# Reshaping a nanobody against a regulator of ribonuclease activity B domain

A tryptophan flanked by glycines lies in one strand of our binding site, with phenylalanines and acidic residues nearby. The target is a regulator of ribonuclease activity B domain-containing protein from Alphaproteobacteria, and the binder is a nanobody.

Target sequence: MSLFEDNATILRKIESDGNDLGSPRSIDFCHIFPDKISADAFAQVAETEGFAIAVEEVERETNPWDVTVSKEMTPTCSAITDTEERLDALARSYQGRADGWGFFNV

Starting nanobody: EVQLVESGGRLVRTGGSLRLSCAASGFLSPRYALGWFRQAPGKEREVVAAIRGINGETWHADFVKGRFTISRDNAKNTVYLQMNSLKPEDTAVYYCAALKLVGWRSDDDADYWGQGTQVTVSS

Modelled complex:
Amino acid sequence: MSLFEDNATILRKIESDGNDLGSPRSIDFCHIFPDKISADAFAQVAETEGFAIAVEEVERETNPWDVTVSKEMTPTCSAITDTEERLDALARSYQGRADGWGFFNV
Amino acid sequence: EVQLVESGGRLVRTGGSLRLSCAASGFLSPRYALGWFRQAPGKEREVVAAIRGINGETWHADFVKGRFTISRDNAKNTVYLQMNSLKPEDTAVYYCAALKLVGWRSDDDADYWGQGTQVTVSS
Repeated sequence: MSLFEDNATILRKIESDGNDLGSPRSIDFCHIFPDKISADAFAQVAETEGFAIAVEEVERETNPWDVTVSKEMTPTCSAITDTEERLDALARSYQGRADGWGFFNV
Repeated sequence: EVQLVESGGRLVRTGGSLRLSCAASGFLSPRYALGWFRQAPGKEREVVAAIRGINGETWHADFVKGRFTISRDNAKNTVYLQMNSLKPEDTAVYYCAALKLVGWRSDDDADYWGQGTQVTVSS
């Protein structure tokens, strides 16, 4: 089981539910952190790499800092997986981790 | 727990204006988009306008373009729908909603919906 295979399954399900995956859209990648300093540090690096960012404290027992980053891309399995893996590695260098991805279909 | 409470719906004449408000209680992560939906009797619920949590980007349906404007006051945790040049076909129950991303998430929460506010536009 690989992240690529997991994402392929998710994307197949999204497409079978009637969503169009062939056009670019803003994809959100979510990350969680133990403190604001770590969250802000990750967010600053992501912003310099061209992501829109949002940092929020949430009501969660551990890792209560959410950082959501967003960039326009066609939601292919390779684009999502490569981005998710790179951002997860970056988040882990600031004591955080990836916590999912998605897009708003409006 | 998040609750959404709409207000401002009332009877107005064709050509009139009205502003709807949606107060959110509780905390919403930027993963949610906030939107206004409407449902006329016997019709399916349809999206009117939406605003993304992460960057404040707005979207408006073509049938309201130029007449309705969605906006957000983060300090008050409130979303608005300014409705101008109202027509009888705008008559509906208007709902505020917080909708999650379409995709895979490890900690998905449910969508949140308000109870709705009635807008009636008379001839």

All structures and binding changes here are computed predictions, not observations. Numbering runs sequentially along each chain, without an antibody scheme. Each step makes one mutation in the current lead, our best design so far.

## Step 1: L101F

The L101F variant is predicted to bind more weakly than the starting design. In CDR3, Leu101 rests against the target's Asp28, Gly102 and Phe103. A rigid ring may not fit there, but the variant cannot be placed reliably, so that remains a guess. Leucine stays.

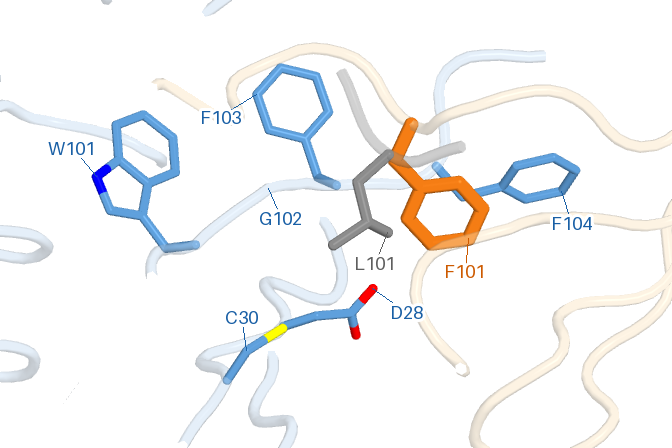
L101F, with the old side chain gray, the new one orange, and target residues Asp28, Cys30 and Trp101 to Phe104 blue. Here and below, any dashes link polar atoms that lie close in one sampled model; the text follows the consensus of the predictions, so the two can differ.

## Step 2: W104K

Versus the starting design, W104K is predicted to be a far stronger binder. Like tryptophan, lysine at this CDR3 position contacts the target's Ile10, Gly100 and Trp101, and pairs with the Trp101 backbone. It adds a salt bridge to target Glu84, a likely source of the gain. Elsewhere, binder Glu1 and Phe27 reach target Glu59, and binder Ser29 hydrogen-bonds to target Asp66. This becomes the current lead.

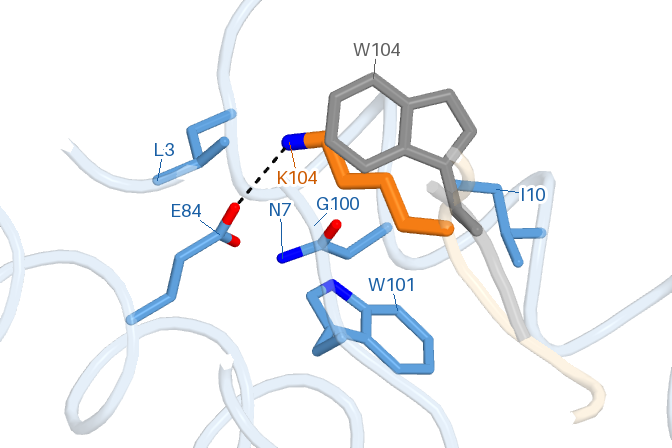
W104K beside target Ile10, Glu84, Gly100 and Trp101.

## Step 3: R31N

With R31N, the modelled hold on the target loosens sharply. Arg31 in CDR1 forms salt bridges with the target's Asp66 and Asp99 and leans on Cys30. Short, neutral asparagine only grazes target Asp28, Cys30 and Thr68. Losing the charge pairing apparently outweighs any relief from repulsion by nearby target Arg60. Arginine stays.

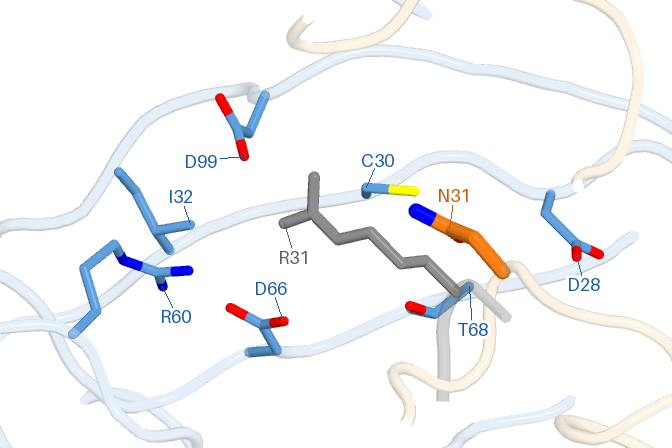
R31N among target Cys30, Arg60, Asp66 and Asp99.

## Step 4: S29I

S29I weakens predicted binding. Ser29 in CDR1 hydrogen-bonds to target Asp66, whereas isoleucine has no hydroxyl and merely brushes target Glu56. A small polar residue seems better suited to this acidic patch, and serine remains.

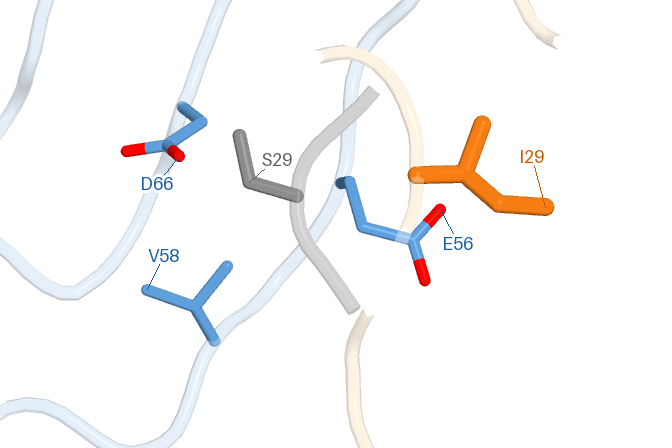
S29I near target Glu56, Val58 and Asp66.

## Step 5: R52Y

As a variant of the current lead, R52Y is expected to be about equally effective. Arg52 in CDR2 makes a salt bridge to the target's Asp28 and hydrogen bonds to its Ser26 and Ser70. Tyrosine keeps only the contact with target Phe104. Shifts elsewhere may compensate, but the contacts do not clearly explain the tie. The lead keeps arginine.

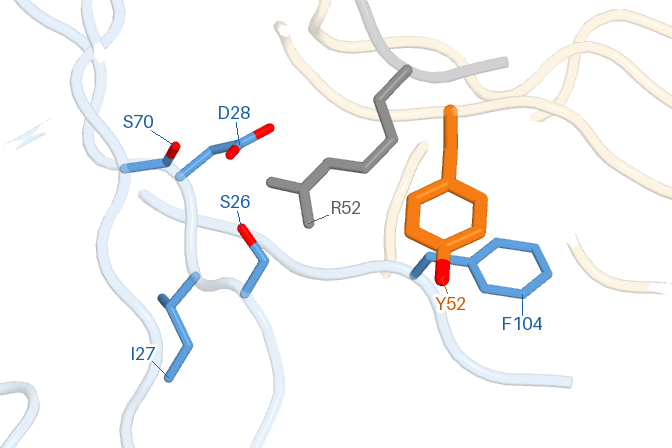
R52Y with target Ser26, Asp28, Ser70 and Phe104.

## Step 6: K104F

The K104F variant is expected to bind far more weakly than the current lead. Phenylalanine lies against the target's Cys30 and Asp99 to Trp101, giving up lysine's Glu84 salt bridge, Ile10 contact and backbone pairing with Trp101. Aromatic packing appears a poor substitute, and lysine stays.

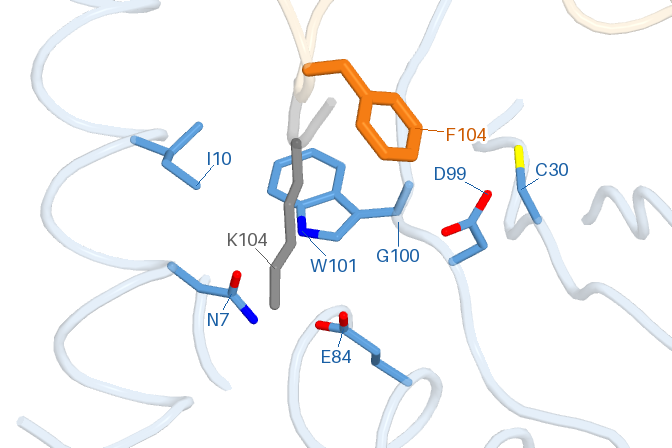
K104F amid target Ile10, Cys30, Glu84 and Trp101.

## Step 7: L101M

Versus the current lead, L101M is predicted to be the stronger binder. Methionine keeps leucine's contacts with target Asp28, Gly102 and Phe104, and trades Phe103 for Cys30 and Trp101. Its flexible, unbranched chain may follow a surface that leucine fits less well and phenylalanine fits poorly. The current lead now carries W104K and L101M.

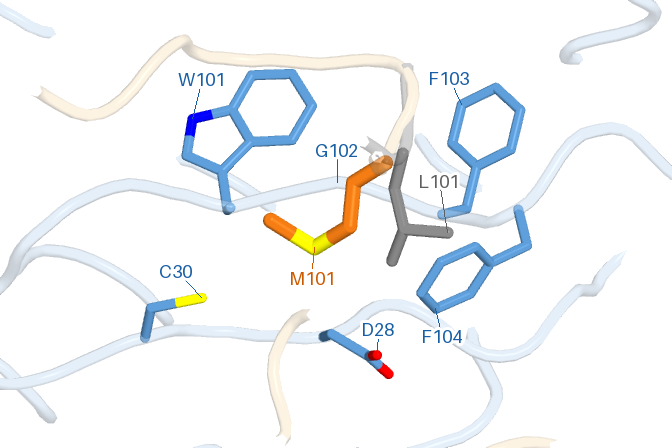
L101M against target Asp28, Cys30 and Trp101 to Phe104.

## Step 8: S106G

With S106G, the computed hold is essentially unchanged. Ser106 in CDR3 only skims target Asp99 in the current lead, and glycine skims target Asp99 and Gly100. The hydroxyl seems to contribute little, and the mutation is not kept.

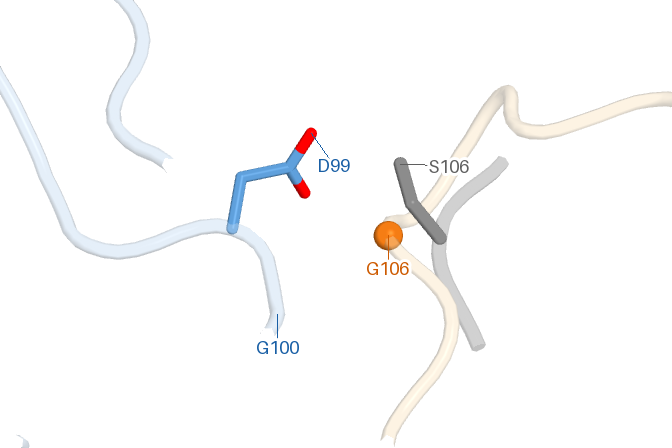
S106G beside target Asp99 and Gly100.

## Step 9: V102T

V102T has no appreciable effect on predicted binding. Both CDR3 residues contact the target's Ile14 and Phe103 and hydrogen-bond, backbone to backbone, with Phe103. Their shared branched shape probably matters more than their polarity. Valine remains.

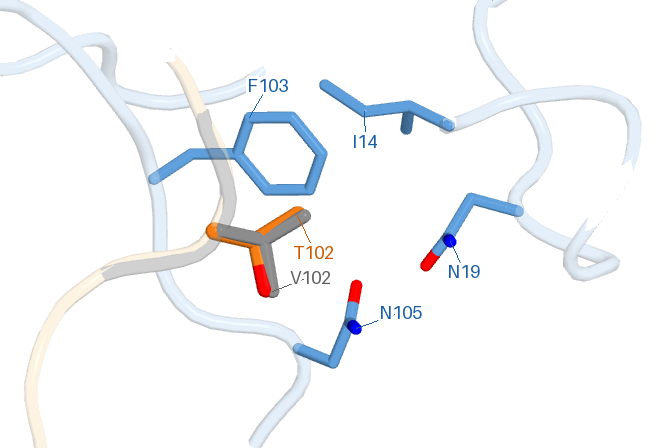
V102T near target Ile14, Phe103 and Asn105.

## Step 10: K100W

As a variant of the current lead, K100W is expected to be a weaker binder. Lys100 in CDR3 hardly reaches target Phe104, and tryptophan finds no lasting contact. The cost may be indirect, since binder Arg31 loses its hydrogen bond to the backbone of target Asp99. Lysine stays.

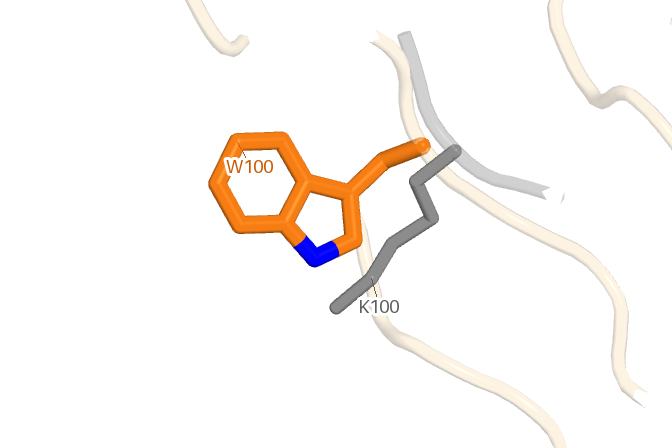
K100W, with no target residue close enough to draw.

## Step 11: K104Y

The K104Y variant is predicted to show much weaker binding than the current lead. Tyrosine preserves the contacts with target Ile10, Gly100 and Trp101, backbone pairing included, but lacks the salt bridge to Glu84. Every aromatic tried here trails lysine, which suggests that charge makes the difference. Lysine is retained.

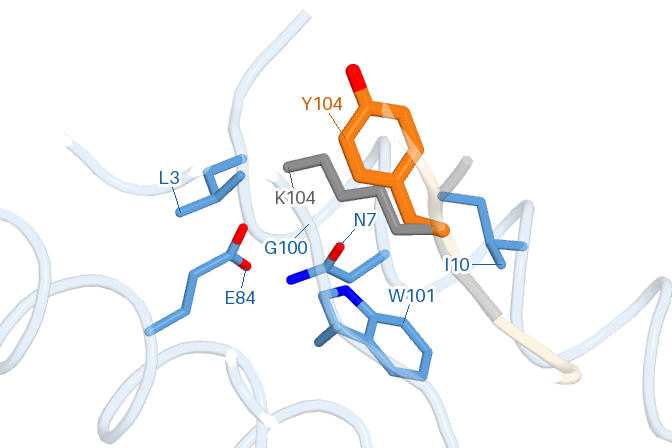
K104Y beside target Ile10, Glu84, Gly100 and Trp101.

## Step 12: L28G

Versus the current lead, L28G is predicted to be the weaker binder. Leu28 in CDR1 just grazes target Glu56, and glycine just grazes target Val58. Neighbouring Phe27 loses contact with target Glu57, so glycine may let the loop slacken. Leucine stays.

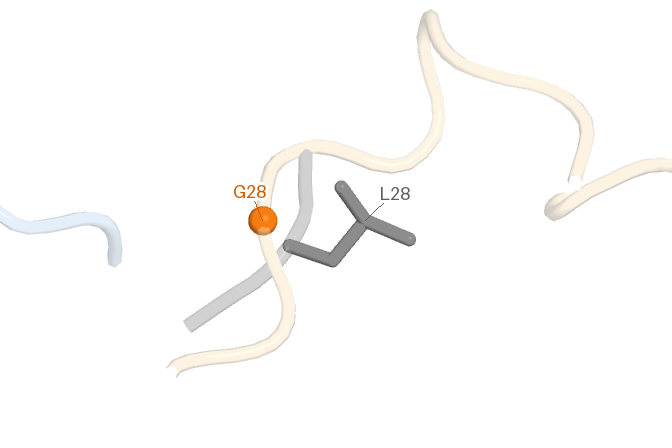
L28G, with no target residue within drawing range.

## Step 13: I54P

With I54P, the modelled hold loosens greatly. Ile54 in CDR2 spans the target strands bearing Ala52 to Ala54 and Thr68 to Ser70. Proline reaches only target Ala54 and Glu56. The lost packing probably explains the drop, and proline's constrained backbone may also distort the loop. Isoleucine remains.

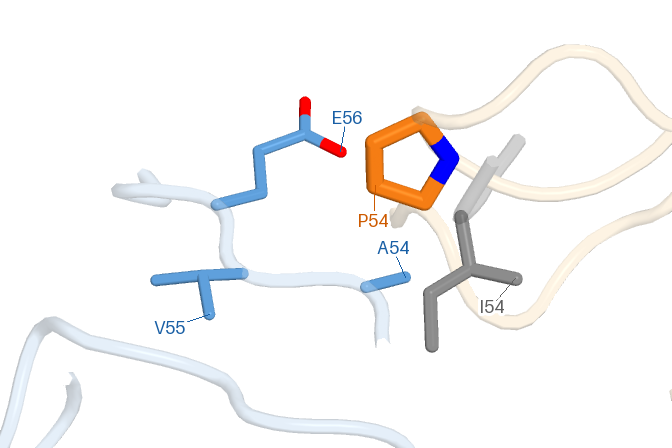
I54P near target Ala54, Val55 and Glu56, with the old binder laid onto the new pose.

## Step 14: L28R

L28R weakens computed binding. Leucine has little direct contact to lose, but arginine only brushes target Glu56, Glu57 and Val58, forming no salt bridge. Binder Phe27 loses target Glu57, and binder Ser29 loses its hydrogen bond to target Asp66. Leucine, which stays, again seems to support the loop's shape.

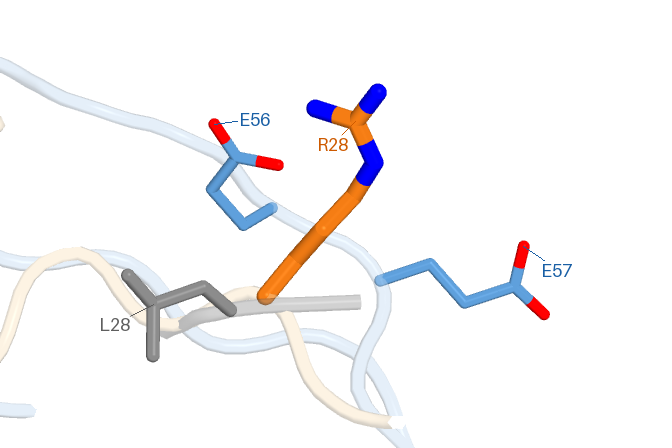
L28R beside target Glu56 and Glu57.

## Step 15: D108S

As a variant of the current lead, D108S is expected to bind about equally well. Asp108 in CDR3 forms a salt bridge with target Arg60, while serine scarcely meets target Arg60 or Asp99. Perhaps the surrounding acids offset that bridge's value. The lead is unchanged.

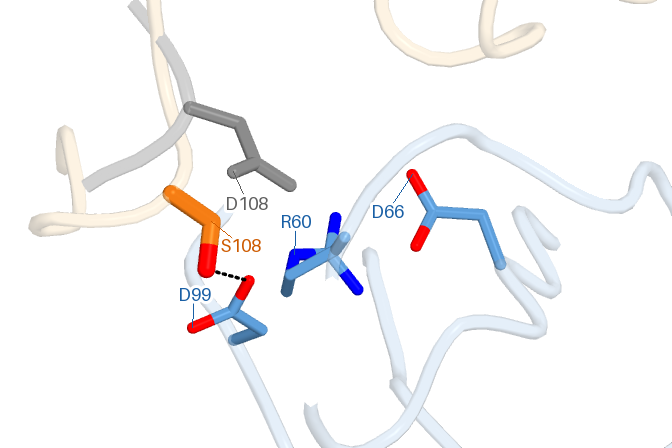
D108S with target Arg60, Asp66 and Asp99.

## Step 16: P30Y

The P30Y variant is predicted to bind more weakly than the current lead. Pro30 in CDR1 nestles against the target's Ala54, Glu56 and Thr68. Tyrosine gains a backbone hydrogen bond with Glu56 but loses Thr68, and binder Phe27 and Ser29 also shed contacts. Proline's rigidity may organize the loop, and it stays.

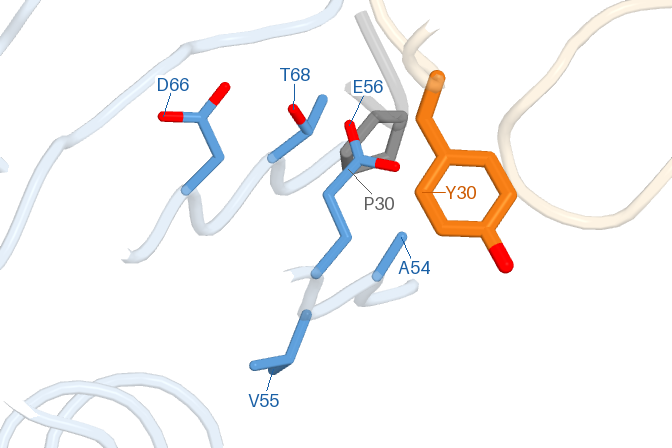
P30Y among target Ala54, Glu56, Asp66 and Thr68.

## The resulting design: L101M and W104K

The best design overall is: EVQLVESGGRLVRTGGSLRLSCAASGFLSPRYALGWFRQAPGKEREVVAAIRGINGETWHADFVKGRFTISRDNAKNTVYLQMNSLKPEDTAVYYCAALKMVGKRSDDDADYWGQGTQVTVSS

It is predicted to bind far more strongly than the start, with moderate confidence in the modelled interface.

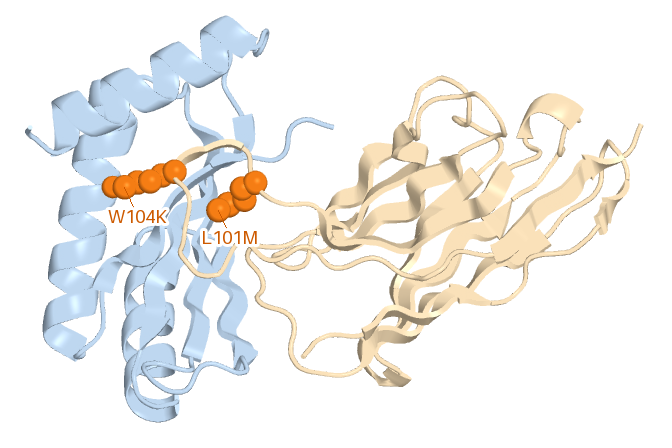
The final complex, with the target pale blue, the binder pale orange, and the L101M and W104K side chains as orange spheres.

## What this target wants

The predictions favor a CDR3 whose backbone pairs with the target's Trp101 and Phe103. Along that loop, they prefer flexible methionine at binder position 101, a small branched residue at 102, and lysine at 104 reaching target Glu84. In the other loops, they favor Arg31 between target Asp66 and Asp99, and hydrophobic Ile54 across the target's strands, supported by Leu28, polar Ser29 and Pro30.

Binder positions 52, 106 and 108 tolerate the replacements tried, so not every salt bridge appears essential. The predictions argue most strongly against aromatics at 104, asparagine at 31 and proline at 54. They also disfavor bulky rings at 30, 100 and 101, isoleucine at 29, and glycine or arginine at 28. Even on this acidic surface, added positive charge seems to help only where it reaches a partner.